Substitutions in a helical minibinder against a Bradyrhizobium response regulator

The starting design was a 64-residue, three-helix minibinder that lay against a largely hydrophobic helical face of a response regulator transcription factor from Bradyrhizobium liaoningense. All structures and binding outcomes described here were computed rather than measured.

Target: MAAGRVAICPEISEAIARSRLQDDASVIDTLSPREFEILRMLLDGRSAEEIAAAFNLSPKTVSNYHYAIKSKLGVSSDVELVLFGLRSSLIALVEERKH

Starting binder: PPSPELRAAYRAFRFVERVLNGDRSGYSRAEAEATFAPLMNSDDPDIAELAREIFDRLVEYLAQ

Co-folded model of the target and the binder:
């Protein structure tokens, strides 16, 4: 981490933003590649049947992935799952638009 | 079938996508507040707190 990457009240803002992004990224890194793909489809509002068709899986297998994803991300409901994804996307996209 | 609260979460997700992909000056705090109000008023304190955190960040972004 370079000191020159601080923002907002420069040094403090960069540290806060980096810390929050690292926390979400760290949890997301516990997902397998398949779990991450399924997470993206869940955030798009796709049903278990639609996800199952996309990956040639049974709906039961998709349900197991859905449960595993929520467990790994530490969320207990689909509402929390969507909000988790929203927060992560907002932080990442705001960082990309820093100019 | 998605609950009303889950549908509100997806609306908030789509609203934020529009804000981030478009011109932030075309969106207001009042629009963001109306979008997030059902989630911030949730009977589940974890949902309400998370929604409020996201809303606060979004409002800060809109004000820049």
């Amino acid at each position: 981490m370079a000191a020159g990457r601080v923002a907002i009240c420069p040094e403090i803002s960069e540290a806060i933003a980096r810390s929050r992004l690292q926390d979400d990224a760290s949890v997301i890194d516990t997902l397998s590649p398949r779990e991450f793909e399924i997470l993206r489809m869940l955030l798009d509002g796709r049903s278990a049947e639609e996800i199952a068709a996309a990956f040639n899986l049974s709906p039961k297998t998709v349900s197991n992935y859905h449960y595993a994803i929520k467990s790994k991300l530490g969320v207990s409901s689909d509402v929390e799952l969507v909000l988790f994804g929203l927060r992560s996307s907002l932080i990442a996209l705001v960082e990309e638009r820093k100019h | 079938p998605p609950s009303p609260e889950l549908r509100a979460a997806y609306r908030a997700f789509r609203f934020v996508e529009r804000v981030l992909n478009g011109d932030r000056s075309g969106y207001s705090r009042a629009e963001a507040e109306a979008t997030f109000a059902p989630l911030m008023n949730s009977d589940d304190p974890d949902i309400a707190e998370l929604a409020r955190e996201i809303f606060d960040r979004l409002v800060e972004y809109l004000a820049q």

The binder's first helix ran from target Asp78 and Val79, past Val82 and Leu86, to Leu93. Its second helix supplied Phe36, and its third covered target Leu83, Arg87, Ile91 and Val94. Each round altered the parent, meaning the best design up to that point.

1. Tyr10Arg + Phe13Arg replaced two aromatics in the first helix. Tyr10 had hydrogen-bonded to the backbone of target Leu42 and rested against Leu43, Gly45 and Val82, while Phe13 had covered target Val82, Gly85 and Leu86. Modeling suggested that the binder retained its affinity, and the parent stayed. Arg10 only grazed the target, but Arg13 hydrogen-bonded to the target's Leu43 backbone and formed a salt bridge with its Asp44, perhaps making up the loss.

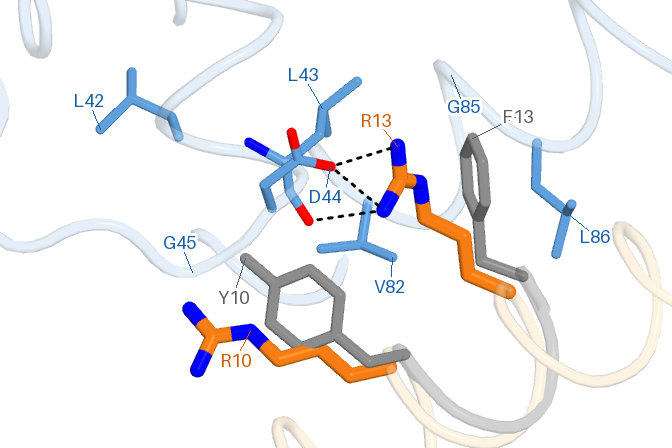
Tyr10Arg + Phe13Arg near target Leu42, Leu43, Asp44 and Val82, with old side chains gray, new ones orange and target residues blue. These views use one predicted model apiece and draw its polar contacts as dashes; a bond that most other predictions lack is treated as absent in the text.

2. Tyr10Glu + Leu50Gln + Arg57Lys changed the same tyrosine and two third-helix residues, Leu50 against target Leu83 and Arg87, and Arg57 against target Ile91. The predicted effect on binding was unfavorable, and the set was dropped. Glu10 scarcely reached target Val82, and Lys57 found no stable partner. Gln50 hydrogen-bonded to target Arg87, while binder Glu53 switched its salt bridge from that arginine to target Arg20. Lost packing probably outweighed the new hydrogen bond.

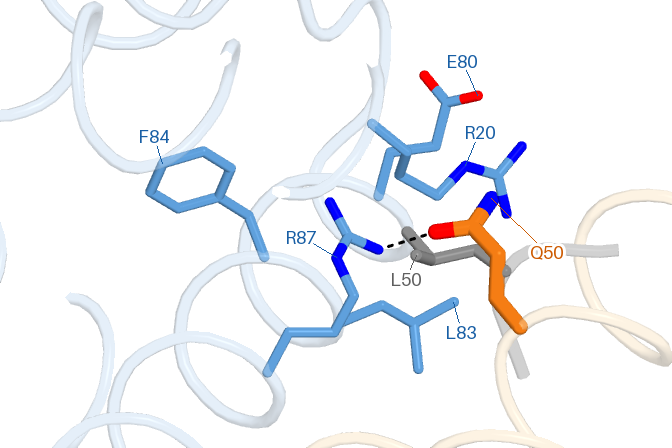
Leu50Gln beside target Leu83, Phe84 and Arg87.

3. Tyr10Phe + Val16Ala removed the hydroxyl from the tyrosine beside target Leu42 and trimmed a valine touching target Leu86. The complex was predicted to be far weaker than the parent's, and the pair was discarded. No reliable binding mode emerged, so new contacts could not be read. Losing the hydroxyl with no replacement polar contact was a plausible cause, though the smaller residue at 16 may have contributed.

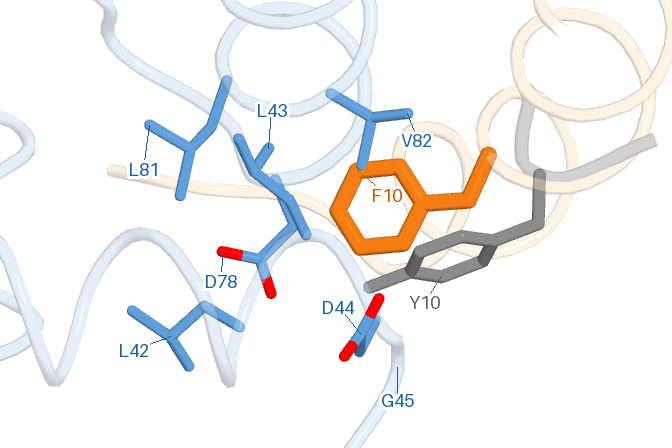
Tyr10Phe, laid onto the parent's pose, near target Leu42, Leu43, Gly45 and Val82.

4. Leu39Gly + Ala51Phe altered residues in the second and third helices that had only brushed target Leu83 and, for Leu39, Val79. This binder was a much weaker predicted hit and was set aside. Phe51 reached target Leu83 and binder Gln64 hydrogen-bonded to target Arg97, but Gly39 made no lasting contact and binder Leu50 left target Arg87. A helix-loosening glycine and a bulky new ring may have disturbed the bundle itself.

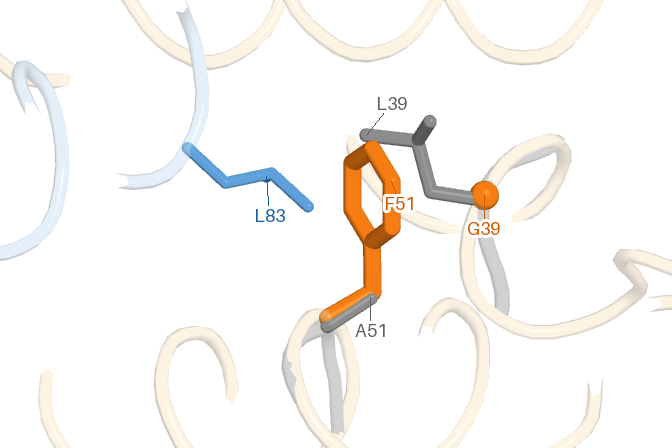
Leu39Gly + Ala51Phe near target Leu83, with the parent laid onto the new pose.

5. Glu5Arg + Phe36Ile + Glu53Ser touched every helix. Glu5 had leaned on target Val79, Phe36 had met Leu86, and Glu53 had formed a salt bridge with Arg87. Modeling suggested a large loss of affinity, and the parent was kept. The variant could not be placed with confidence, leaving no contacts to show whether the charge reversal, the missing ring or the missing acid mattered most.

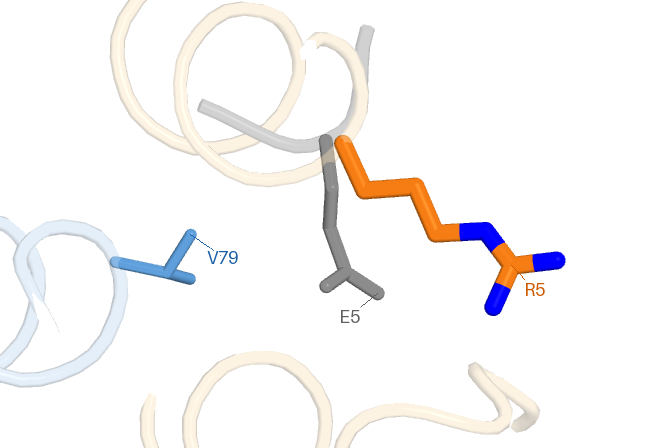
Glu5Arg, laid onto the parent's pose, beside target Val79.

6. Tyr10Phe + Val16Ala + Glu49Ala repeated the changes facing target Leu42 and Leu86 and removed a third-helix glutamate with no stable target contact. The computed call was strongly unfavorable, and nothing was kept. As in round 3, the binding mode was uncertain, so removing the acid did not rescue that pair.

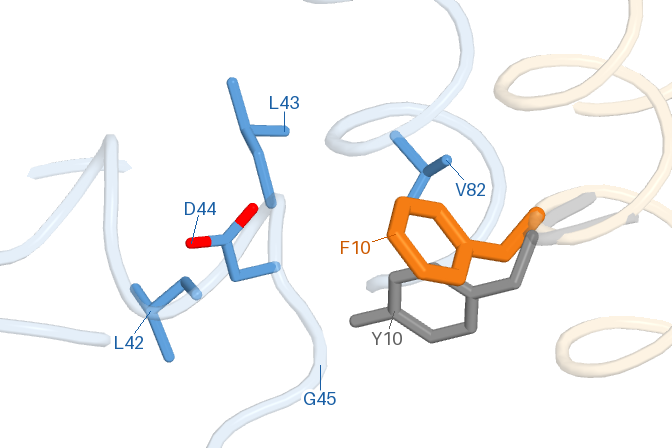
Tyr10Phe, laid onto the parent's pose, near target Leu42, Leu43, Asp44, Gly45 and Val82.

7. Leu6Phe + Asn21Tyr + Tyr61Phe altered both ends of the interface. Leu6 had sat on target Asp78 and Val79, Asn21 had no regular partner, and Tyr61 had touched target Val94. The complex was predicted to be much less tight, and the set was dropped. Phe6 extended to target Val82, Tyr21 reached Cys9, and Phe61 added Arg97. However, binder Tyr10 lost its hydrogen bond and its contact with target Val82, possibly crowded out by the ring one turn away.

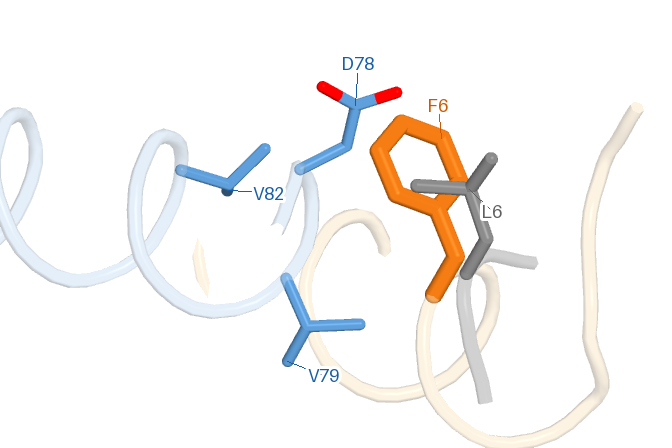
Leu6Phe against target Asp78, Val79 and Val82.

8. Phe13Leu + Leu50Met changed the ring over target Val82, Gly85 and Leu86 and the leucine against target Leu83 and Arg87. The result was a stronger predicted hit and became the parent. Leu13 fitted among target Leu43, Val82 and Leu86, while Met50 lay along Glu80, Leu83 and Phe84. Flexible aliphatic side chains probably followed this nonpolar surface more closely, although neither substitution was tested alone.

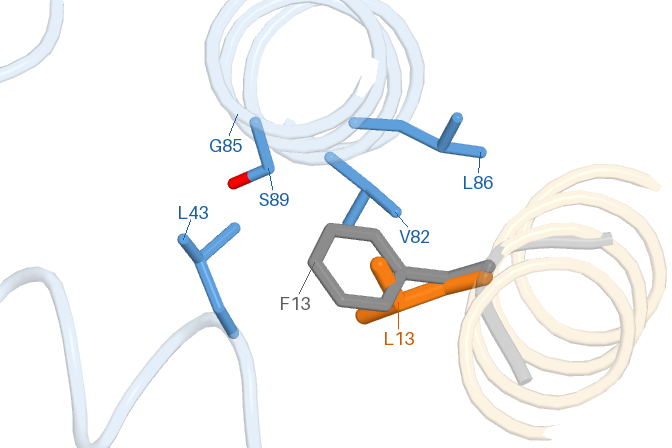
Phe13Leu among target Leu43, Val82, Gly85 and Leu86.

9. Leu39Ile + Glu53Ser changed a marginal contact with target Val79 and Leu83 and the salt bridge to target Arg87. Modeling suggested essentially unchanged affinity, so the parent remained. Ile39 skimmed target Leu83, Ser53 made no persistent contact, and binder Met50 lost target Glu80. The salt bridge seemed dispensable here, which cast suspicion on the other substitutions of round 5.

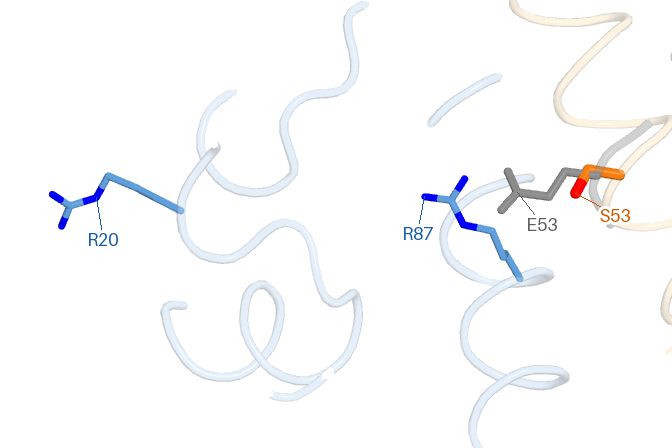
Glu53Ser near target Arg20 and Arg87.

10. Glu5Ser + Ile47Met + Tyr61Leu replaced two residues on target Val79, along with the tyrosine that in this parent lay against target Arg97 and hydrogen-bonded to it. The predicted effect was strongly unfavorable, and the set was discarded. Met47 still met target Val79, but Ser5 hardly did, and Leu61 had no stable contact. Loosening both ends of the interface together may explain the drop.

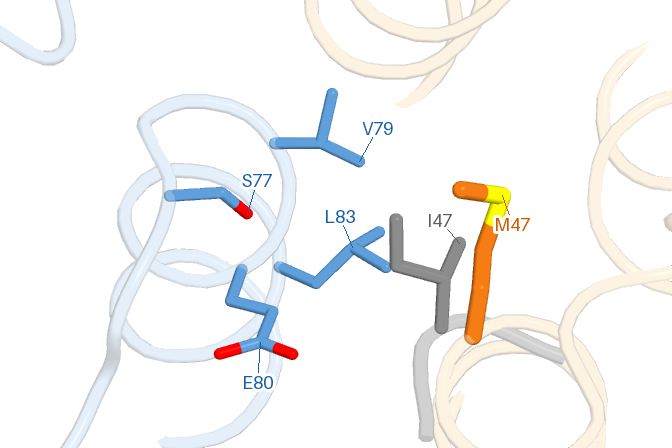
Ile47Met near target Ser77, Val79, Glu80 and Leu83.

11. Ala12Gly + Leu58Gln changed residues that had only grazed target Leu86 and Leu90, respectively. The complex was predicted to be about as tight as the parent's, and the pair was not adopted. Gly12 remained marginal and Gln58 settled against target Leu90. Binder Ala9 gained target Leu83, while binder Glu5 lost target Val79. Both substituted positions appeared peripheral enough to tolerate these changes.

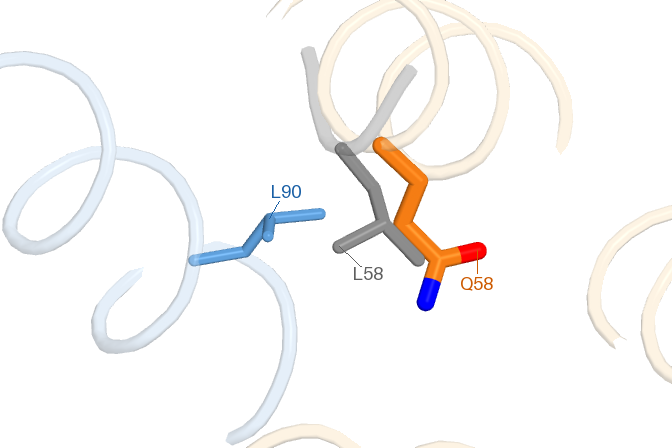
Leu58Gln beside target Leu90, with the parent laid onto the new pose.

12. Leu6Ala + Tyr10Pro + Leu58Ile replaced the leucine on target Asp78 and Val79, the tyrosine bonded to target Leu42, and the light contact with target Leu90. This was a far weaker predicted hit and was dropped. Ala6 and Ile58 made only glancing contacts, and Pro10 made no steady one. The binder shifted, with Leu13 losing target Val82 and Met50 losing target Glu80. Proline probably distorted the first helix as well as removing the tyrosine's contacts.

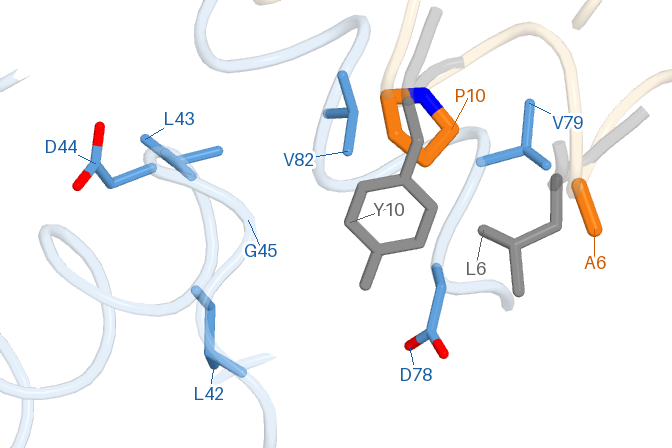
Leu6Ala + Tyr10Pro near target Leu42, Leu43, Asp78, Val79 and Val82.

13. Asp46Tyr + Met50Tyr + Ile54Val reworked the third helix. Asp46 had been near the like charge of target Glu80, Met50 had covered Glu80, Leu83 and Phe84, and Ile54 had spanned Leu83, Leu86 and Arg87. Modeling suggested a loss of affinity, and the parent stayed. Tyr46 rested on target Glu80, and Tyr50 met Leu83 and Arg87 and hydrogen-bonded to the Phe84 backbone, but Val54 no longer reached Leu83. Poorer central packing may have outweighed the relief of charge repulsion.

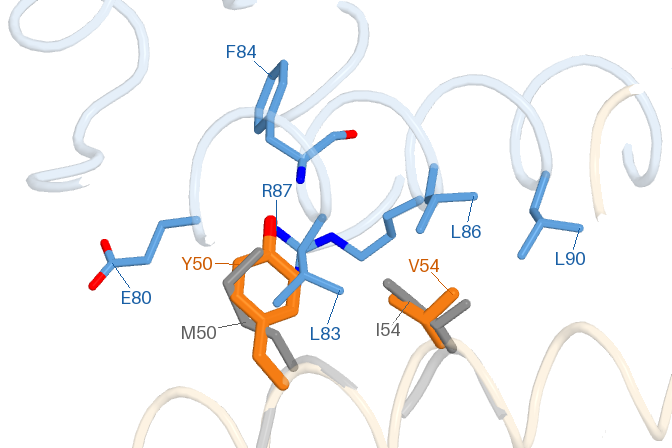
Met50Tyr + Ile54Val against target Leu83, Phe84, Leu86 and Arg87.

14. Val16Ala + Glu17Arg + Leu20Met changed the far end of the first helix. Val16 had touched target Leu86, Glu17 had no stable partner, and Leu20 had covered target Leu90 and Leu93. The computed call was favorable, and all were carried forward. Ala16 kept its contact, Arg17 formed a salt bridge with target Asp44, Met20 added target Ser89, and binder Leu58 closed onto target Leu90. Better charge matching and wider packing probably helped. Alanine's acceptability here also pointed toward Tyr10Phe as the problem in rounds 3 and 6, though the background differed.

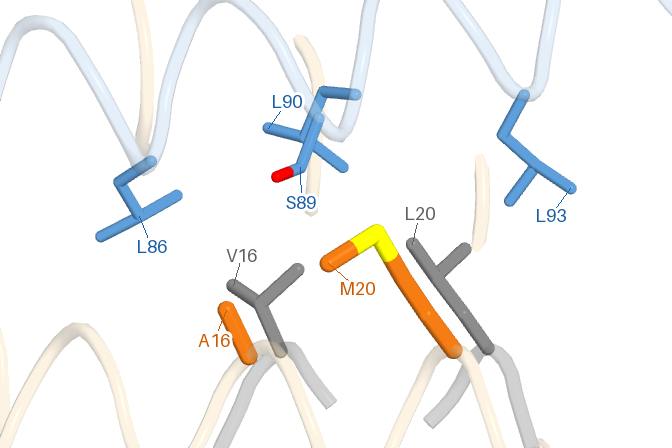
Val16Ala + Leu20Met beside target Leu86, Ser89, Leu90 and Leu93.

15. Glu5Pro + Leu6Phe changed neighbors that had both touched target Val79, with Leu6 also on Asp78. The complex was predicted to be far less tight, and the pair was discarded. Pro5 scarcely met target Val79, and Phe6 moved from it to Val82. Binder Tyr10 traded its hydrogen bond to target Leu42 for one to the target's Asp44 backbone and lost Leu43 and Val82. This echoed round 7, again suggesting that a ring at 6 displaced the tyrosine.

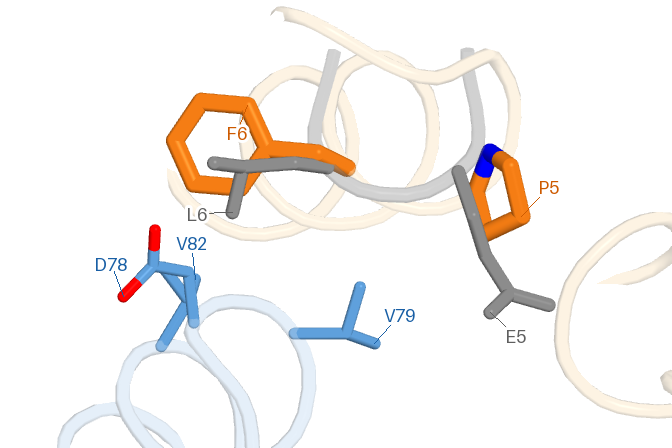
Glu5Pro + Leu6Phe near target Asp78, Val79 and Val82.

16. Ala32Val + Glu49Ala altered residues in the second and third helices, neither in stable contact with the target. This binder was a stronger predicted hit and became the parent. Neither new side chain engaged the target, and the only new feature was binder Asp44 lying near the like charge of target Glu80. The contacts did not explain the gain.

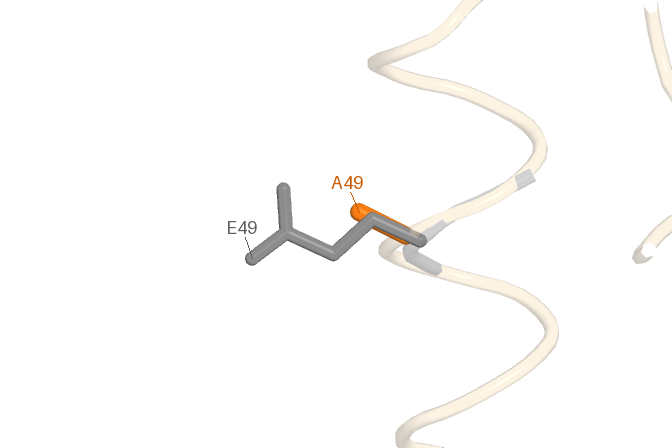
Glu49Ala, with no target residue close enough to be drawn.

17. Ile54Glu + Leu58Ala replaced the isoleucine across target Leu83, Leu86 and Arg87 and the leucine on target Leu90. Modeling suggested that the binder lost affinity, and the parent was kept. Ala58 still touched target Leu90, but Glu54 lost Leu83 and formed no salt bridge with Arg87. The first helix's contacts also changed, with Glu5 and Ala9 leaving target Val79. An acid probably suited this largely nonpolar patch poorly, and, as in round 13, position 54 no longer reached target Leu83.

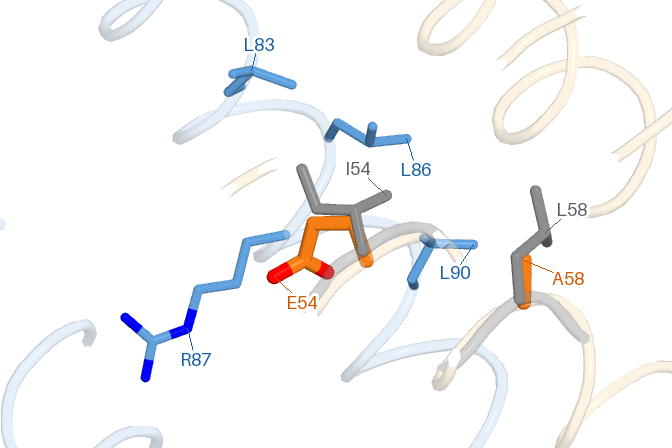
Ile54Glu + Leu58Ala near target Leu83, Leu86, Arg87 and Leu90.

The best design came from round 16 and carried Phe13Leu + Val16Ala + Glu17Arg + Leu20Met + Ala32Val + Glu49Ala + Leu50Met. It was predicted to bind far better than the start, with a confidently modeled interface.

Final binder: PPSPELRAAYRALRFARRVMNGDRSGYSRAEVEATFAPLMNSDDPDIAAMAREIFDRLVEYLAQ

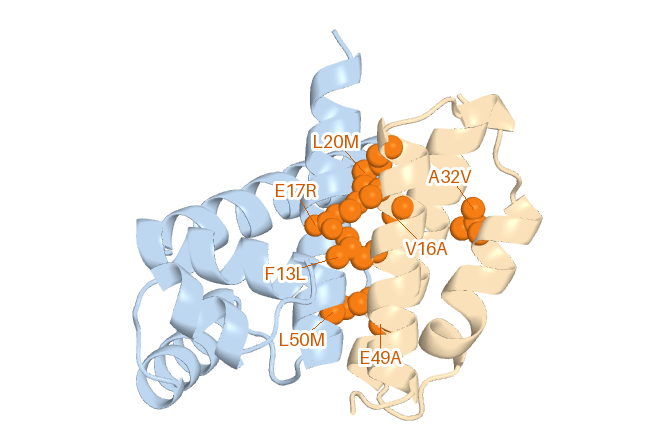
The whole final complex, with the target pale blue, the binder pale orange and side chains that differ from the start as orange spheres.

For this target, the predictions favored aliphatic packing along the face formed by its Val79, Val82, Leu83, Leu86, Leu90 and Leu93. The binder supplied this through Leu6, Leu13, Met20, Ile47, Met50 and Ile54, with Phe36 alongside and alanine sufficient at 16. Around that core, they favored Tyr10 hydrogen-bonded to the target's Leu42 backbone, Arg17 paired with its Asp44, and Tyr61 against its Arg97. Tyr10 was replaced without predicted loss only when an arginine at 13 made polar contacts nearby, whereas the Glu53 salt bridge appeared optional.

The predictions argued against a ring at binder position 6, proline in the first helix, glycine at 39 combined with bulk at 51, polar residues at 50, and shorter or charged ones at 54. Because substitutions always came in groups, these preferences remain inferences, best supported at positions 6 and 10, where related changes recurred.